Biochemist: The target is molybdopterin-guanine dinucleotide biosynthesis protein A from Chloroflexales: MFARVQSVEPSDGQRVRVVFTTGEEREIDLSPYIATGPIFALVRTDPAFFRTVFVDGGTVAWPNGADIDPDVLYHGRTPPWAEATLYTEESRSR

The starting nanobody, numbered sequentially, is: QVQLVETGGGLVQAGGSLRLSCAASGSTSSIYFMGWFRQAPGKEREFVATIYWSDGTPYYADSVKGRFTISRDNGKNMVYLQMHSLKPEDTAIYYCAAGVRGSRGSPGSKRYWGQGTQVTVSS

Computed backbone of the complex, before any changes:
């Protein structure tokens, strides 16, 4: 399934609210996806720059050329370089 | 649609200066940022500088900080890149880029690119 992002808006911290072309709306914590890599340095270290996020032809992107594959966001996949941090269902009582 | 036209490229000696200009035309009312990327022969296109349209805040690649200044003219949808202390490694085709933000429920936003202008810095 190809998922593309229709809209993205920054929310608290390093989270965004995404509407996919499927019509689904989700709030997603982007911190695992921006944690490493030189191109994401501004994104993760400058809160004002993080908030410049926009949709670039169906991708979640920033003005400096950083982007995140929408299919990764839609399926909730952990990027290979962020694999060590996993979220358990038992901690989601809220 | 947005069209971008770069001017101001050329040949300059190391230590010299150039000023690049980029004019945006077409459907420009939703421009969200404008900026510059560059591509040297055999290399990937890399970020140089961007300016956020609402408040004029500039952002720079580490390799150009202190040497390059991005600025804008809101009334004319123009962005400028003032380059000082140029080095041979700054030799590249410089591309203007503009981001356009679509509204919720409308055609999505995207980034537009100019055709590029050559900057050559000789030693």
């Amino acid at each position: 399934m190809f998922a593309r992002v229709q809209s993205v808006e920054p929310s608290d911290g390093q989270r965004v609210r995404v509407v996919f072309t499927t019509g689904e709306e989700r709030e997603i914590d982007l911190s695992p996806y921006i944690a490493t890599g030189p191109i994401f340095a501004l994104v993760r270290t400058d809160p004002a720059f993080f908030r410049t996020v926009f949709v670039d032809g169906g991708t979640v992107a920033w003005p400096n050329g950083a982007d995140i594959d929408p299919d990764v966001l839609y399926h909730g996949r952990t990027p290979p370089w962020a694999e060590a941090t996993l979220y358990t269902e038992e901690s989601r009582s809220r | 649609q947005v069209q971008l036209v770069e001017t101001g490229g050329g040949l300059v000696q190391a230590g010299g200066s150039l000023r690049l200009s980029c004019a945006a035309s077409g459907s420009t009312s939703s421009i969200y940022f404008m900026g510059w990327f560059r591509q040297a022969p055999g290399k990937e296109r890399e970020f140089v500088a961007t300016i956020y349209w609402s408040d004029g805040t500039p952002y720079y690649a580490d390799s150009v900080k202190g040497r390059f200044t991005i600025s804008r003219d809101n009334g004319k949808n123009m962005v400028y890149l003032q380059m000082h202390s140029l080095k041979p490694e700054d030799t590249a085709i410089y591309y203007c880029a503009a981001g356009v933000r679509g509204s919720r429920g409308s055609p999505g936003s995207k980034r537009y690119w100019g055709q590029g202008t050559q900057v050559t810095v000789s030693s």

Structural biologist: Every structure and outcome here is a computed prediction, not a laboratory measurement.

Biochemist: I'm worried F33L in the binder's CDR1 might wreck binding. Should I be?

Structural biologist: Yes, predicted binding worsens sharply. F33 rests against target F54 and P63, and leucine yields no reliable pose. A flat aromatic ring probably fits those two rings better.

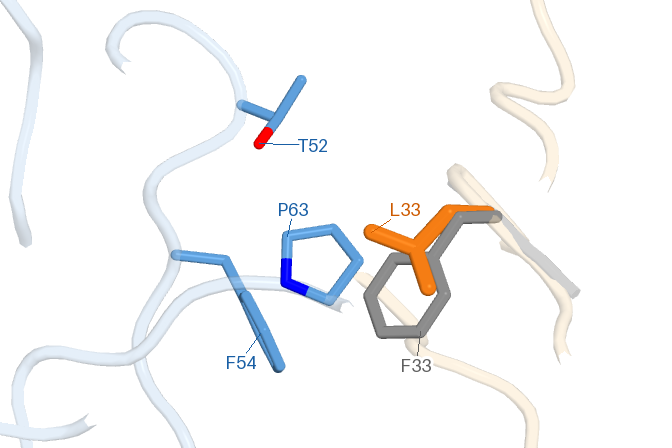
F33L overlaid on the earlier pose near target T52, F54 and P63, with the old side chain gray, the new orange and target residues blue. The close-ups each come from a single predicted structure, whose polar contacts are dashed; a bond that most other predictions lack is treated as absent in the text.

Biochemist: Should Y59E in CDR2 go into the affinity-maturation round?

Structural biologist: No, it seems to undermine binding badly. Y59 covers the target's helical residues L42 and F49. Glutamate leaves the complex uncertain, plausibly because a charge suits that greasy patch poorly.

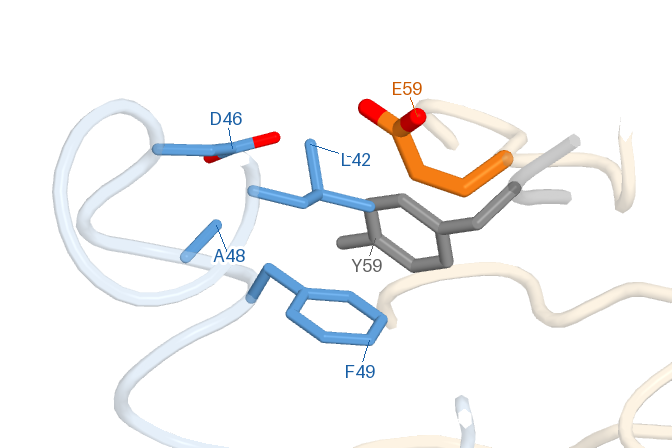
Y59E beside target L42, D46, A48 and F49.

Biochemist: Does Y32F in CDR1 reduce binding?

Structural biologist: No, it increases predicted binding and enters the working design. Tyrosine touches target T52 and F54 and hydrogen-bonds to the backbone of T52 and V53. Phenylalanine keeps only the F54 contact, so the contacts don't explain the gain.

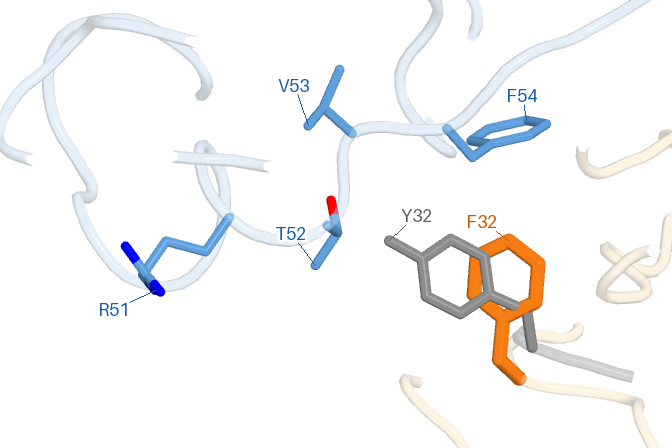
Y32F near target T52, V53 and F54.

Biochemist: Should I worry about R104S in CDR3?

Structural biologist: No, it should enhance binding, and it is kept. R104 pairs with target E9 in the starting design, but here neither arginine nor serine makes a lasting contact. Binder S106 gains a hydrogen bond to target V8's backbone while binder R111 leaves target F54, suggesting the loop resettles.

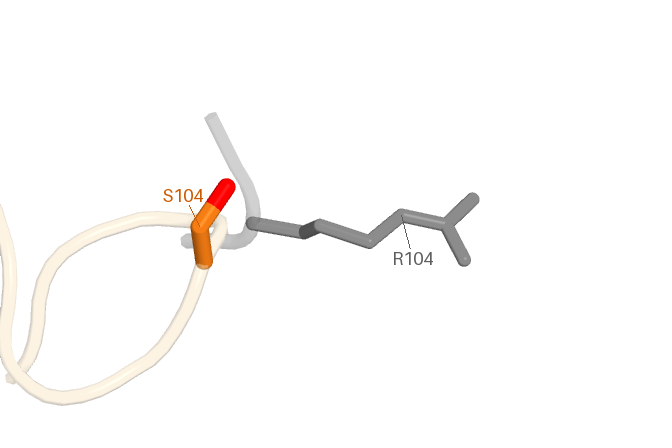
R104S, with no target residue close enough to draw.

Biochemist: Should F33L with K110V in CDR3 go into maturation?

Structural biologist: No, predicted binding drops steeply. No dependable pose remains. K110 only grazes target F54 through G57, and F33L is already damaging alone, so valine's effect is unknown.

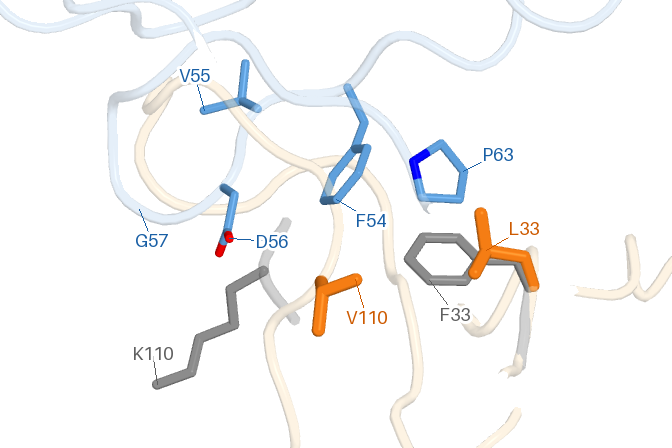
F33L and K110V overlaid on the earlier pose near target F54 through G57 and P63.

Biochemist: Does F33I with S109V in CDR3 reduce binding?

Structural biologist: Yes, greatly, in the prediction. The binder cannot be placed confidently. Losing the ring against target F54 and P63 could suffice, but replacing S109, which skims target V55 through G57, may contribute.

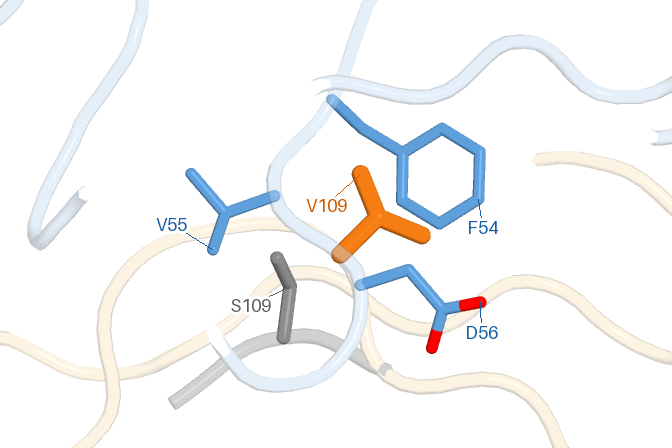
S109V overlaid on the earlier pose near target F54, V55 and D56.

Biochemist: Might S109Y alone wreck binding?

Structural biologist: Yes, binding is predicted to worsen severely. Serine's light contact gives way to an unresolved complex. There may be too little room for tyrosine beside the target strand carrying V55.

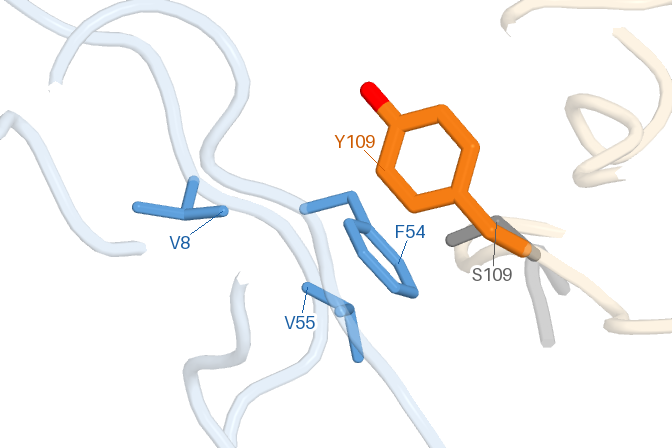
S109Y near target V8, F54 and V55.

Biochemist: Should the reversion F32Y go into maturation?

Structural biologist: No, it seems to weaken binding considerably. Either ring meets target F54, but tyrosine's original hydrogen bonds don't return. Binder S106 and P107 lose their contacts with target Q6 through V8, although binder R101 gains a salt bridge to target E9 and R111 regains target F54. The cost may come through CDR3 rearranging.

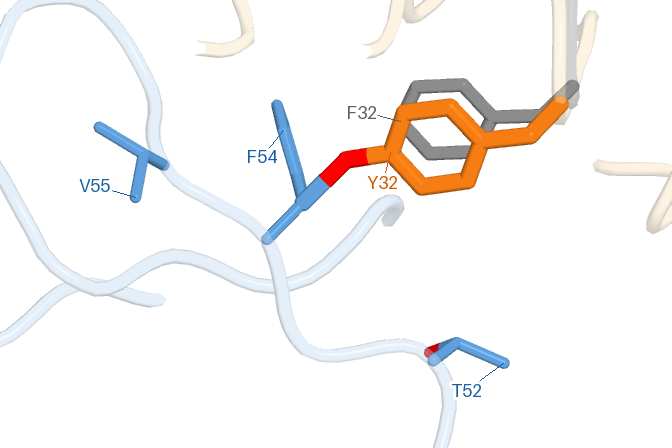
F32Y near target T52, F54 and V55.

Biochemist: Does Y59N with S109N reduce binding?

Structural biologist: Yes, modelled binding falls heavily. No convincing pose emerges. Polar asparagine is probably a poor cover for target L42 and F49, though the change at binder 109 could also matter.

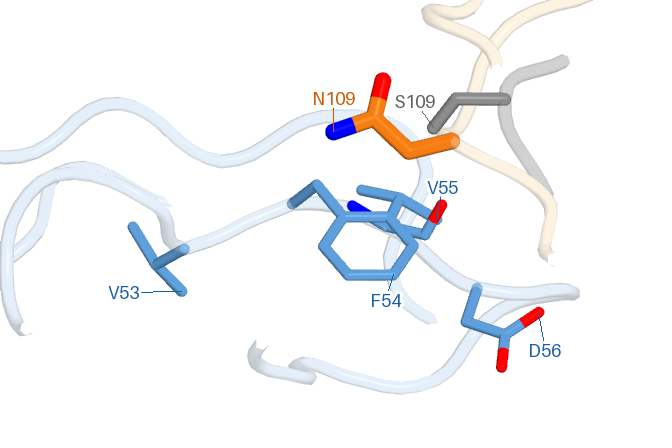
S109N overlaid on the earlier pose near target V53 through D56.

Biochemist: I'm worried about Y59G. Should I be?

Structural biologist: Yes, expect much weaker binding. Glycine removes the side chain lying on target L42 and F49, and the pose becomes unreliable. Since no charge is added, the lost packing itself seems important.

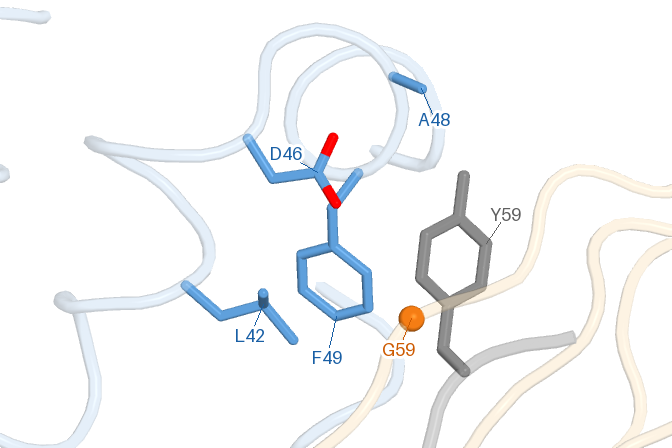
Y59G beside target L42, D46, A48 and F49.

Biochemist: Should Y52I in CDR2 and S106D in CDR3 go into maturation?

Structural biologist: Yes, together they seem to boost binding, and both join the working design. Isoleucine preserves tyrosine's contact with target T52, so a ring appears unnecessary there. Aspartate gives up serine's packing on target S7 and hydrogen bond to target V8's backbone. These contacts don't account for the improvement, and neither substitution can be credited separately.

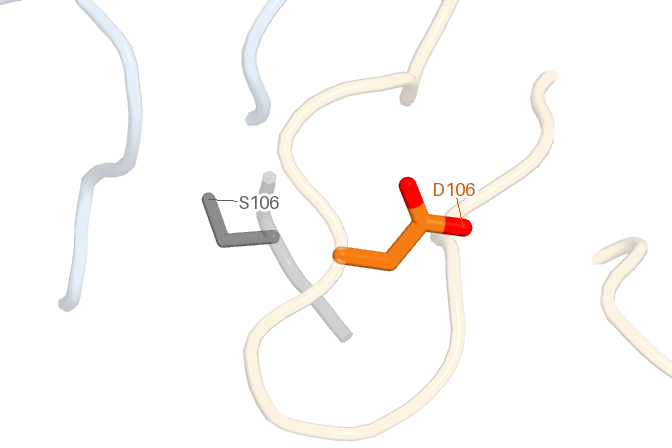
S106D, with the old binder overlaid on the new pose and no target residue close enough to draw.

Biochemist: Does T50S with Y59F, both in CDR2, reduce binding?

Structural biologist: Yes, predicted binding declines steeply. T50 sits against target P63, whereas serine only brushes P63 and F49. F59 retains target F49 but loses L42, and binder R111 loses its hydrogen bond to target P63's backbone. Trimming a methyl and a hydroxyl may loosen the fit, but their shares are unclear.

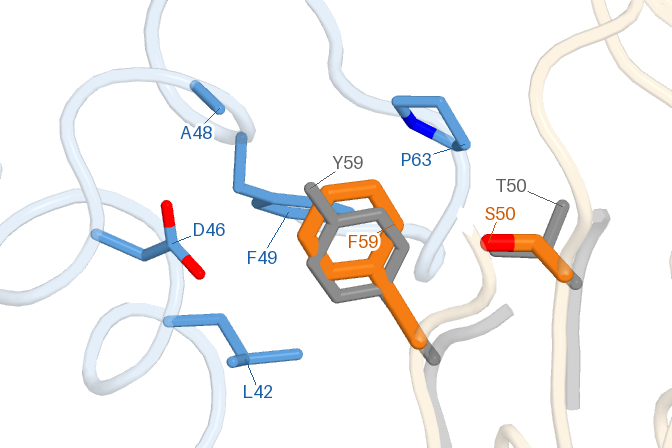
Y59F and T50S near target L42, F49 and P63.

Biochemist: Could K110R wreck binding?

Structural biologist: No, it seems to leave binding alone, and the working design keeps lysine. Both long, positive side chains make only glancing contact with target F54 through G57.

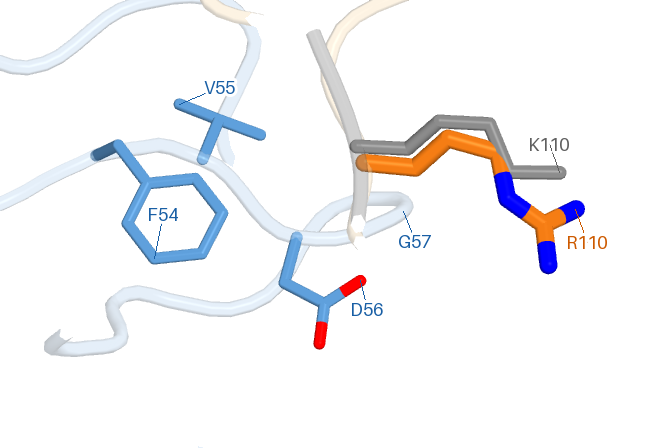
K110R beside target F54 through G57.

Biochemist: Should G56S in CDR2 go into maturation?

Structural biologist: It's optional; binding seems unaffected, and glycine stays. Neither residue engages the target consistently, which probably explains the tolerance.

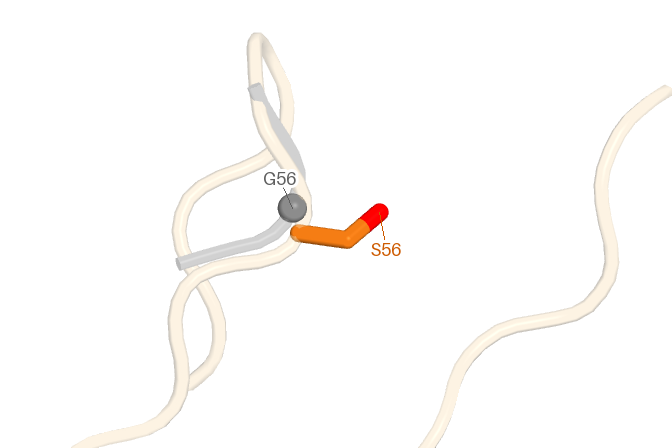
G56S, with no target residue close enough to draw.

Biochemist: Does R111H in CDR3 reduce binding?

Structural biologist: Yes, the predicted loss is large. In the working design, R111 lies against target F54, forms a salt bridge and a backbone hydrogen bond with D56, and hydrogen-bonds to the backbone of W62 and P63. With histidine the pose shifts, and it meets target I39 and G65's backbone instead. Shorter and mostly neutral, it presumably cannot sustain arginine's network.

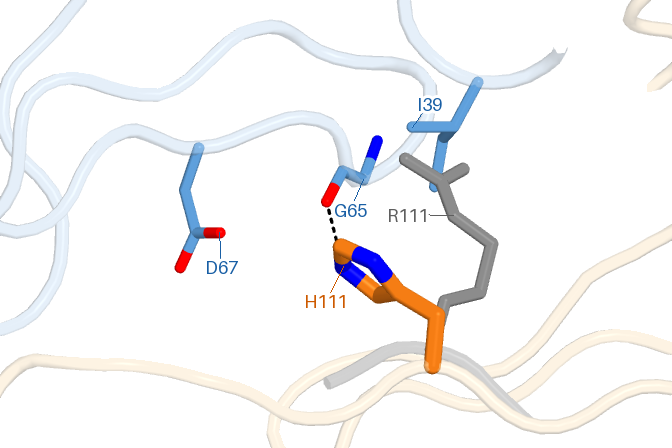
R111H near target I39, G65 and D67, with the old binder overlaid on the new pose.

Biochemist: Should I worry about T50Y with R111Y?

Structural biologist: Yes, binding is expected to suffer greatly. The model finds no trustworthy pose. Tyrosine at 50 may crowd target P63, while tyrosine at 111 cannot form the salt bridge to target D56. Either could be responsible.

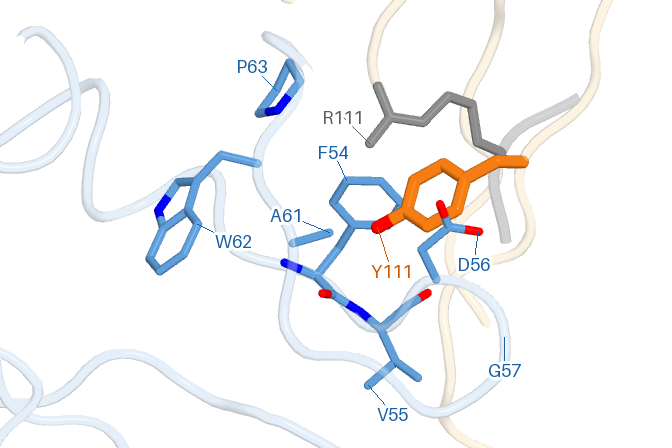
R111Y overlaid on the earlier pose near target F54, D56, W62 and P63.

Biochemist: Should R101K in CDR3 go into maturation?

Structural biologist: Optional; predicted binding is about the same, so arginine remains. Lysine preserves the hydrogen bond to target V53's backbone and adds contact with target F54. Either donor appears adequate.

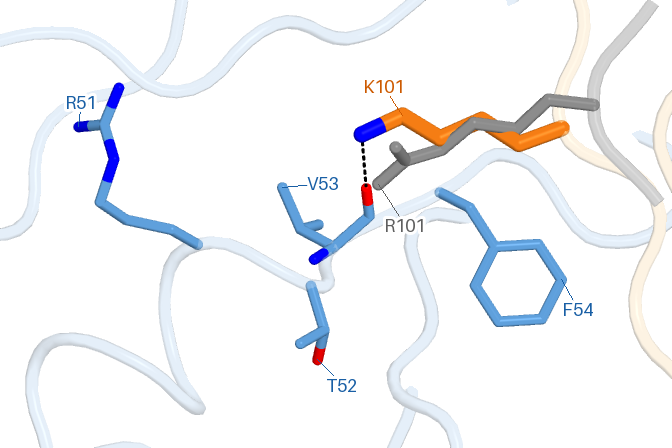
R101K near target R51 through F54.

Biochemist: Does Y59L with R111Y reduce binding?

Structural biologist: Yes, drastically, according to the prediction. The binder's placement becomes uncertain. The pair replaces both the ring on target L42 and F49 and the arginine at target D56, so leucine cannot be judged alone.

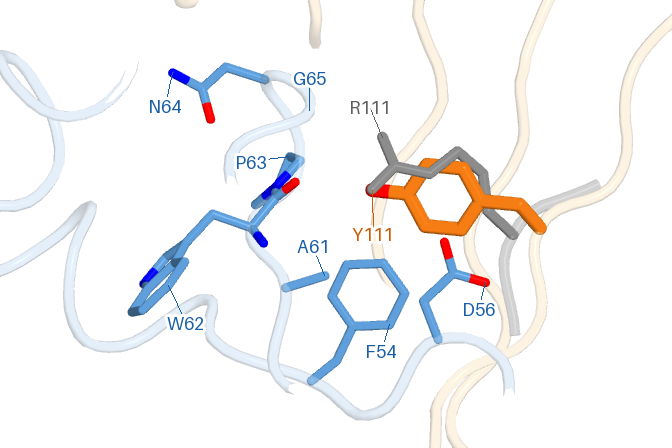
R111Y overlaid on the earlier pose near target F54, D56, W62 and P63.

Biochemist: Which design is best overall?

Structural biologist: The one carrying Y32F, Y52I, R104S and S106D, with a confidently modelled interface and far better predicted binding than the start: QVQLVETGGGLVQAGGSLRLSCAASGSTSSIFFMGWFRQAPGKEREFVATIIWSDGTPYYADSVKGRFTISRDNGKNMVYLQMHSLKPEDTAIYYCAAGVRGSSGDPGSKRYWGQGTQVTVSS

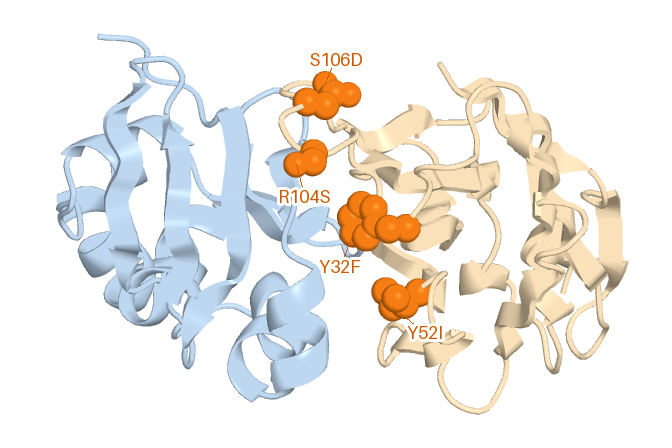
The final complex, with the target pale blue, the binder pale orange and side chains differing from the start as orange spheres.

Biochemist: What does this target want from a binder?

Structural biologist: The predictions favor aromatic packing plus a well-placed arginine. They favor binder F32 on target F54, F33 across target F54 and P63, and Y59 over target L42 and F49. Binder R111 supplies the reach and charge for target D56 and the backbone of W62 and P63.

Around these, binder T50 meets target P63, I52 meets target T52, and arginine or lysine at 101 bonds to target V53's backbone. Framework F37 and F47 contact target N64, though no variant probes them. Serine is preferred to arginine at binder 104, while 56 and 110 tolerate conservative changes.

The predictions argue against restoring tyrosine at binder 32, losing the ring at 33 or 59, putting bulk at 109, or replacing R111.